# Reading a nanobody interface with a DUF3081 protein

The target, a DUF3081 domain-containing protein from Alteromonadales: MKNNLDVKRSLLIFNQIISHGERNNGRSVFNGMSAWYDFDGYTCYLAFNEVTLTLLFHGKYLIDSPSAESLAAFEKKLSQFN

The starting binder, a 118-residue nanobody: QVQLQESGGGLVQAGGSLRLSCTTSGFTSSILAISWFRQAPGEEREFVGRIILSVDDTRYADSVKGRFTISRDNAKNTFYLQMNSLKTEDTAVYYCAALSLDDFTLYWGQGTQVTVSS

A model of the two together, with the target as the first chain:
């Protein structure tokens, strides 16, 4: 299992979700994935089920996942975006 | 590569108005947000406001809320900061900045001086 996220692709998916998604209470949902951003737009979030990916300055990121199975499902979901 | 150029700064009386422009050039389609910052002499650079481009979502610092407005003209690749009811404490160099989706990096303009006289 690779532990190197494609940050550029993740940011493009983020922008796709906020652009095309249904926005409710500050979160956008598109193609089964949720996205939102902080006050300044400097921290971006993607979520699927119980996994949250936090995208940070300079291509850094954090992933919060309760299990390897949840993480694998999240990565599969990301791969299904165009 | 993204390049930003501010314009429209100058000398204005307190209570007056001024509109700043930020023109982007050399850019691909990959800007998430345009932000305005300002810096007075001897001070740290201060957030003024920003717009998230894909959804036109604006946010302002409390010190300028109700007085400043960000807008844009997509045909000219230009973003504006309309500044109303100016105060002497608004005196600063104003910068626009673009948050790039390509590398999640903030790119800065060169700044434009705004001076508010009493």

The target site combines a helical stretch (Lys8 to Ser19), a loop (Asp38 to Thr43) and nearby strands carrying Arg23, Tyr37 and Phe57. Numbering is sequential along each chain, not by an antibody scheme. All structures and binding changes here are computed predictions, not measurements.

## The helix and the strand edge

Problem 1. Is predicted binding lower or higher after Leu32→Val + Asp102→Glu + Thr105→Ser?

Solution. Much lower, so the starting design remains the current lead. Its Leu32 rests on target Phe14, while its Asp102 and Thr105 graze target Lys8 and His58. Valine may be too short, but the variant has no reliable placement to inspect.

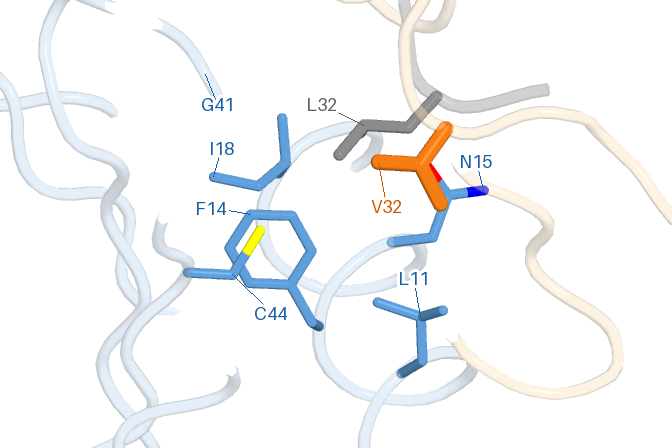
Leu32→Val near target Phe14 and Asn15, with the old side chain gray, the new one orange and target residues blue. Each close-up shows one of several predicted models, with close polar atoms joined by dashes; the discussion ignores those that don't recur across predictions.

Problem 2. Will Asp103→Ser + Leu106→Val let the binder engage the target more strongly?

Solution. No, less strongly, as modelled. Binder Ser103 gains backbone hydrogen bonds with target His58 and Gly59, and binder Phe47 meets target Asp40. However, binder position 106 trades target Tyr42 for Phe57, and binder Phe104 also leaves that tyrosine. Uncovering the ring may outweigh the gains.

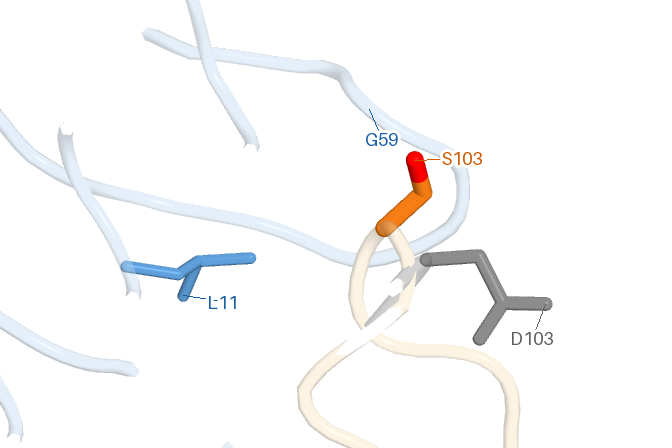
Asp103→Ser near target Leu11 and Gly59.

## The target loop and its flanks

Problem 3. Does Arg50→Gly + Arg59→His give the target a stronger partner than the current lead?

Solution. No, a weaker one is predicted. Binder His59 still lies against target Phe39, but Gly50 gives up arginine's hydrogen bond to that residue's backbone and its packing against target Asp40, a likely cost. Binder Phe104 also loses target Tyr42.

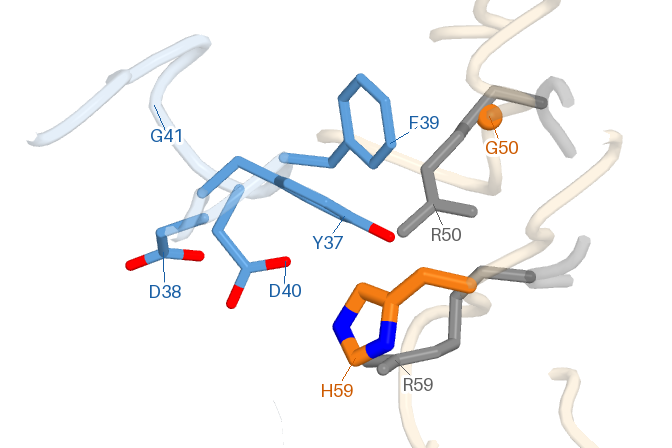
Arg50→Gly + Arg59→His beside target Phe39 and Asp40.

Problem 4. Relative to the current lead, is the Ile52→Arg + Leu99→Phe variant a tighter or looser binder?

Solution. Far looser in the prediction, with no convincing complex. In the lead, binder Ile52 meets target Tyr37, and binder Leu99 meets target Tyr42 and Phe57. These aromatic surfaces may reject the new charge, the added bulk or both.

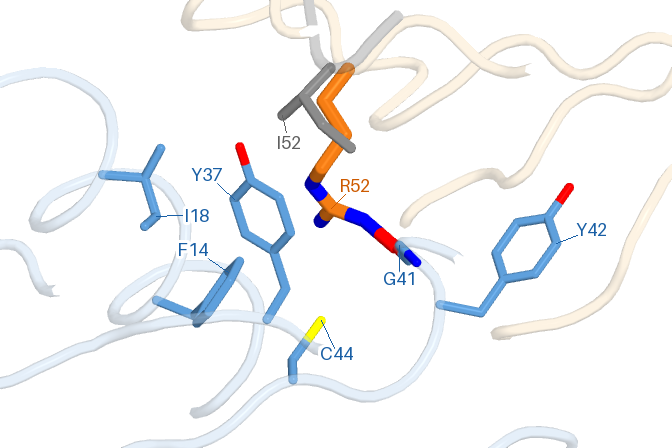
Ile52→Arg near target Ile18 and Tyr37.

Problem 5. Is predicted binding lower or higher after Ser35→Gly + Leu99→Phe + Asp103→Gly?

Solution. Much lower, and the binder's position becomes uncertain. Its Ser35 and Asp103 only brush the target in the lead. Phe99, shared with the previous step, may crowd target Tyr42, though the glycines could also loosen the binder.

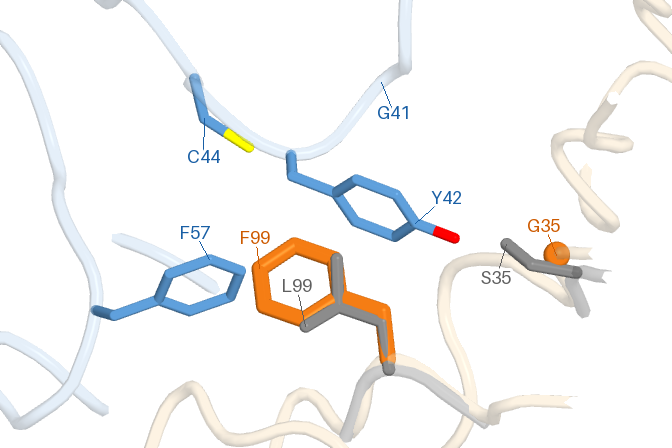
Leu99→Phe + Ser35→Gly near target Tyr42 and Phe57.

Problem 6. Will Leu32→Ile + Leu101→Val let the binder engage the target more strongly?

Solution. No, far less strongly, with no dependable modelled complex. Binder Leu32 covers target Phe14, and binder Leu101 covers target Leu11 and Asn15. Both replacements stay hydrophobic but branch nearer the backbone, suggesting that shape and reach matter along the helix.

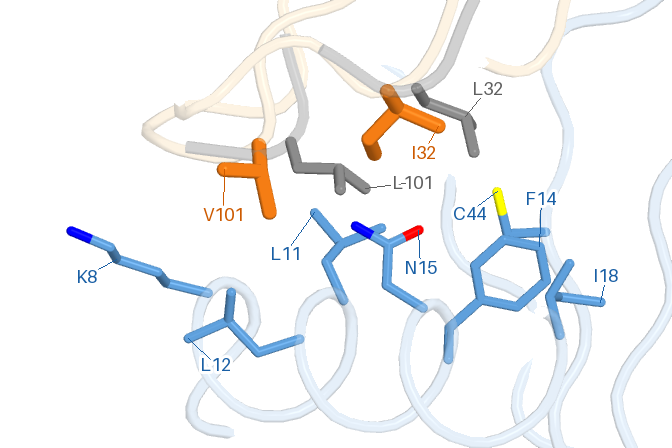
Leu101→Val + Leu32→Ile near target Leu11, Phe14 and Asn15.

Problem 7. Does Arg50→Lys give the target a stronger partner than the current lead?

Solution. No, a much weaker one in the prediction, which cannot place it reliably. Lysine keeps the positive charge, so charge alone seems insufficient. Arginine's flat guanidinium group probably suits bonding to the target's Phe39 backbone while lying against its Asp40.

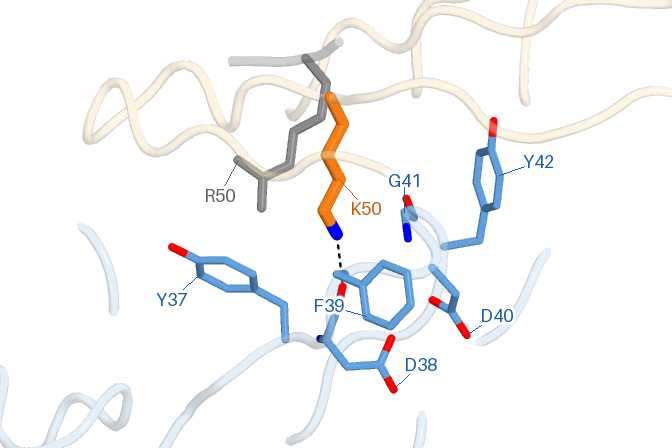
Arg50→Lys beside target Phe39 and Asp40.

## From target Tyr37 across to the helix

Problem 8. Relative to the current lead, is Ile52→Phe + Val55→Ile + Asp102→Leu tighter or looser?

Solution. Far looser, as computed, with no trustworthy arrangement. The lead's Ile52 contacts target Tyr37, its Val55 skims target Ile18, Arg23 and Tyr37, and its Asp102 lies near target Lys8. Crowding in CDR2 or the lost charge could be responsible.

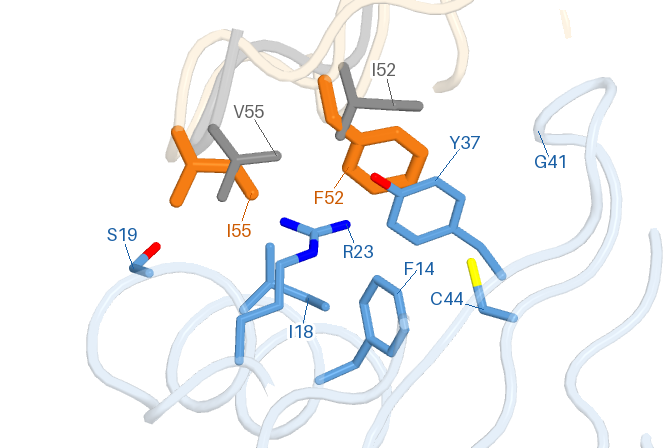
Ile52→Phe + Val55→Ile near target Ile18, Arg23 and Tyr37.

Problem 9. Is predicted binding lower or higher after Ile52→Trp + Val55→Ser + Leu99→Tyr?

Solution. Much lower. Large rings replace the aliphatic side chains facing target Tyr37, Tyr42 and Phe57, while binder position 55 turns polar. With no credible complex, the blame cannot be divided.

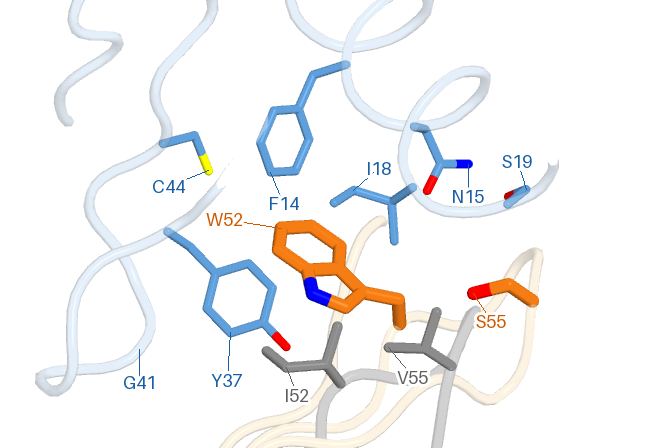
Ile52→Trp + Val55→Ser near target Ile18 and Tyr37.

Problem 10. Will Leu101→Met let the binder engage the target more strongly?

Solution. Yes, more strongly by prediction, and this becomes the current lead. Binder Met101 keeps target Asn15 and shifts from target Leu11 to Leu12, while binder Ser54 gains a hydrogen bond to target Ser19. A flexible, unbranched chain may follow the helix better than leucine or valine.

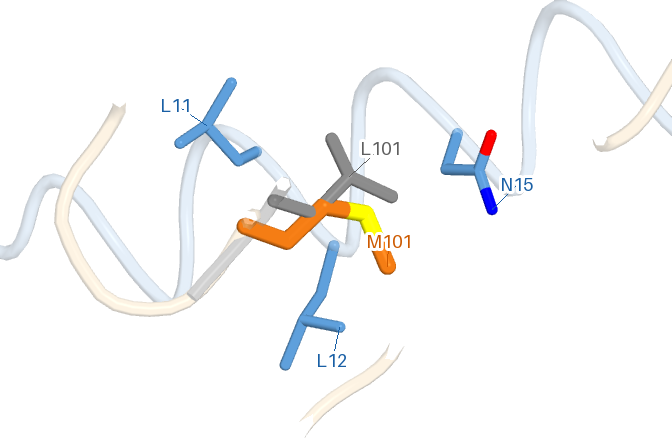
Leu101→Met beside target Leu11, Leu12 and Asn15.

Problem 11. Does Ile52→Phe give the target a stronger partner than the current lead?

Solution. No, a far weaker one is predicted, with no clear binding mode. In this background, the space isoleucine fills against target Tyr37 apparently accommodates a rigid ring poorly.

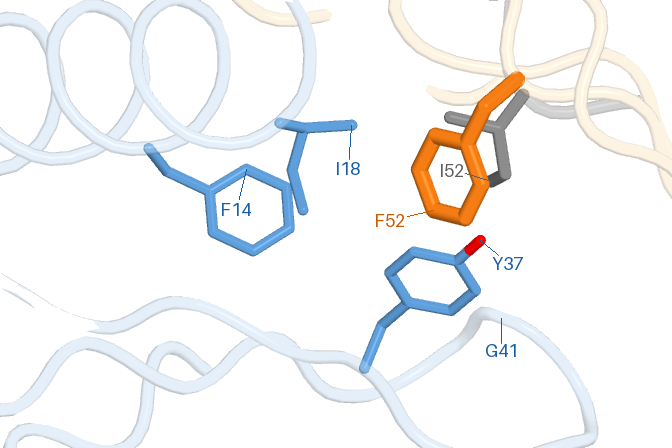
Ile52→Phe near target Phe14, Ile18 and Tyr37.

Problem 12. Relative to the current lead, is the Val55→Ser variant tighter or looser?

Solution. Far looser, as modelled, and its placement is unreliable. In the current lead, binder Val55 sits against target Ile18. Small, polar serine probably cannot replace that hydrophobic contact.

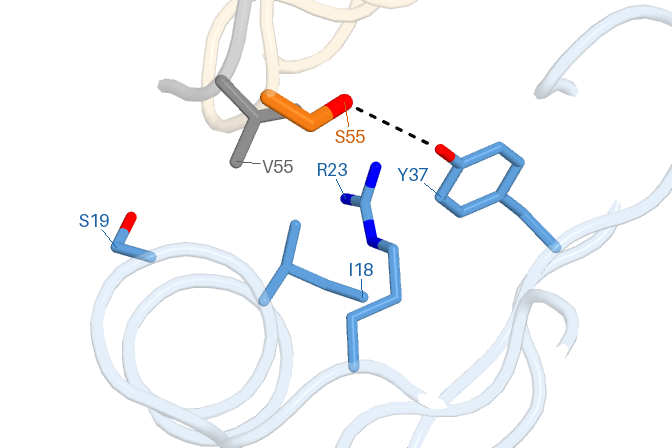
Val55→Ser near target Ile18 and Ser19.

Problem 13. Is predicted binding lower or higher after Ser54→Gly?

Solution. Lower. Binder Ser54 hydrogen-bonds to target Asn15 and Ser19, whereas glycine hardly reaches them. The missing hydroxyl is the likely cause, perhaps with added loop flexibility.

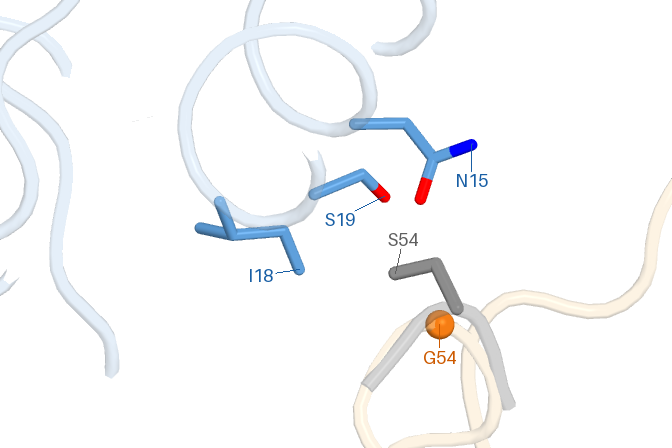
Ser54→Gly beside target Asn15 and Ser19.

## The rim and the aromatic center

Problem 14. Will Thr58→Pro + Arg59→Tyr + Thr105→Asn let the binder engage the target more strongly?

Solution. Yes, more strongly in the prediction, and all three join Met101 in the current lead. Binder Tyr59 keeps target Phe39 and adds Asp40. Binder Asn105 packs against and hydrogen-bonds to target His58, which threonine only grazes. Binder position 58 has no lasting contact either way, though proline might stiffen the backbone. No mutation can take sole credit.

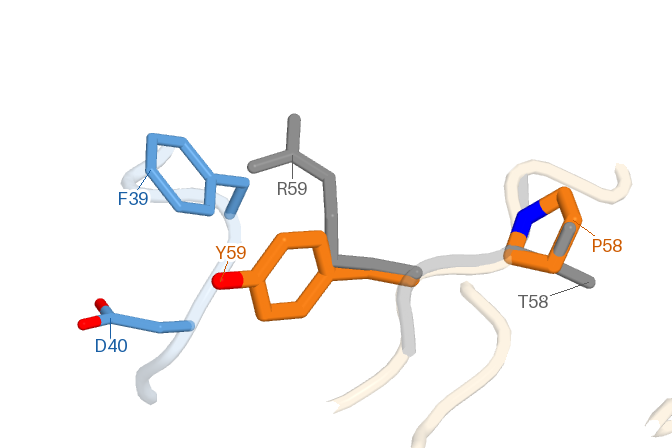
Arg59→Tyr + Thr58→Pro near target Phe39 and Asp40.

Problem 15. Does Leu32→Gly + Asp57→Glu give the target a stronger partner than the current lead?

Solution. No, a much weaker one is expected, with no settled complex. Glycine removes the side chain covering target Phe14 and Asn15. Glutamate lengthens the one hydrogen-bonded to target Tyr37, possibly spoiling its geometry.

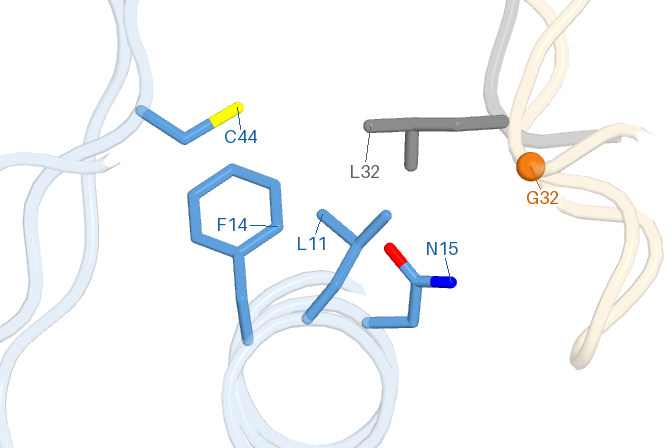
Leu32→Gly near target Phe14 and Asn15.

Problem 16. Relative to the current lead, is Ala33→Leu + Ile52→Phe tighter or looser?

Solution. Tighter, as predicted, and both mutations are kept. Binder Leu33 reaches target Gly41 and Tyr42, where alanine has no steady contact, and binder Phe52 spans target Ile18 as well as Tyr37. Binder Phe47 replaces Tyr59 against target Asp40, and binder Asp57 gains packing against target Arg23.

Phe52 alone fares badly in step 11, so context seems decisive. Leu33 may help seat the ring, but it is never tried alone, and the mutations of step 14 are now present too.

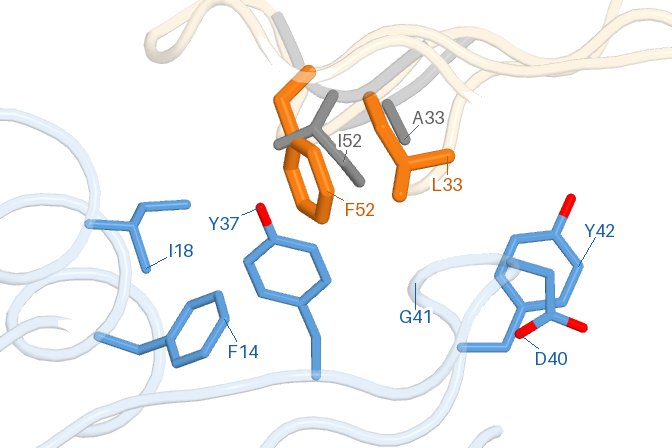
Ile52→Phe + Ala33→Leu near target Ile18, Tyr37, Gly41 and Tyr42.

## The whole interface

The best design carries Ala33→Leu + Ile52→Phe + Thr58→Pro + Arg59→Tyr + Leu101→Met + Thr105→Asn. Its interface is confidently modelled, and it is predicted to bind far better than the start.

Its sequence: QVQLQESGGGLVQAGGSLRLSCTTSGFTSSILLISWFRQAPGEEREFVGRIFLSVDDPYYADSVKGRFTISRDNAKNTFYLQMNSLKTEDTAVYYCAALSMDDFNLYWGQGTQVTVSS

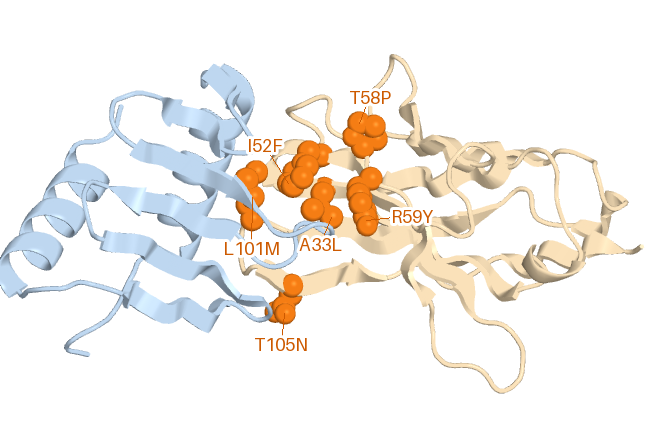
The final complex, with the target pale blue, the binder pale orange and the changed side chains as orange spheres.

The predictions favor a binder that surrounds target Tyr42 and Phe57 with hydrophobic side chains: Leu99, Phe104 and Leu106, joined at the tyrosine by Leu33 and Phe37. Along the target helix, they favor binder Leu32, flexible Met101, nonpolar Val55 and a hydroxyl at 54. Polar anchors complete the fit: binder Arg50 to the target's Phe39 backbone, binder Asp57 to target Arg23 and Tyr37, and binder Asn105 to target His58.

They disfavor lysine at binder position 50, glycine at 54 and serine at 55. Rings at 99 and shorter or β-branched residues at 32 also look risky, though these appear only alongside other mutations. Phenylalanine at 52 is favored only in the design that also carries Leu33, so choose it together with its neighbors.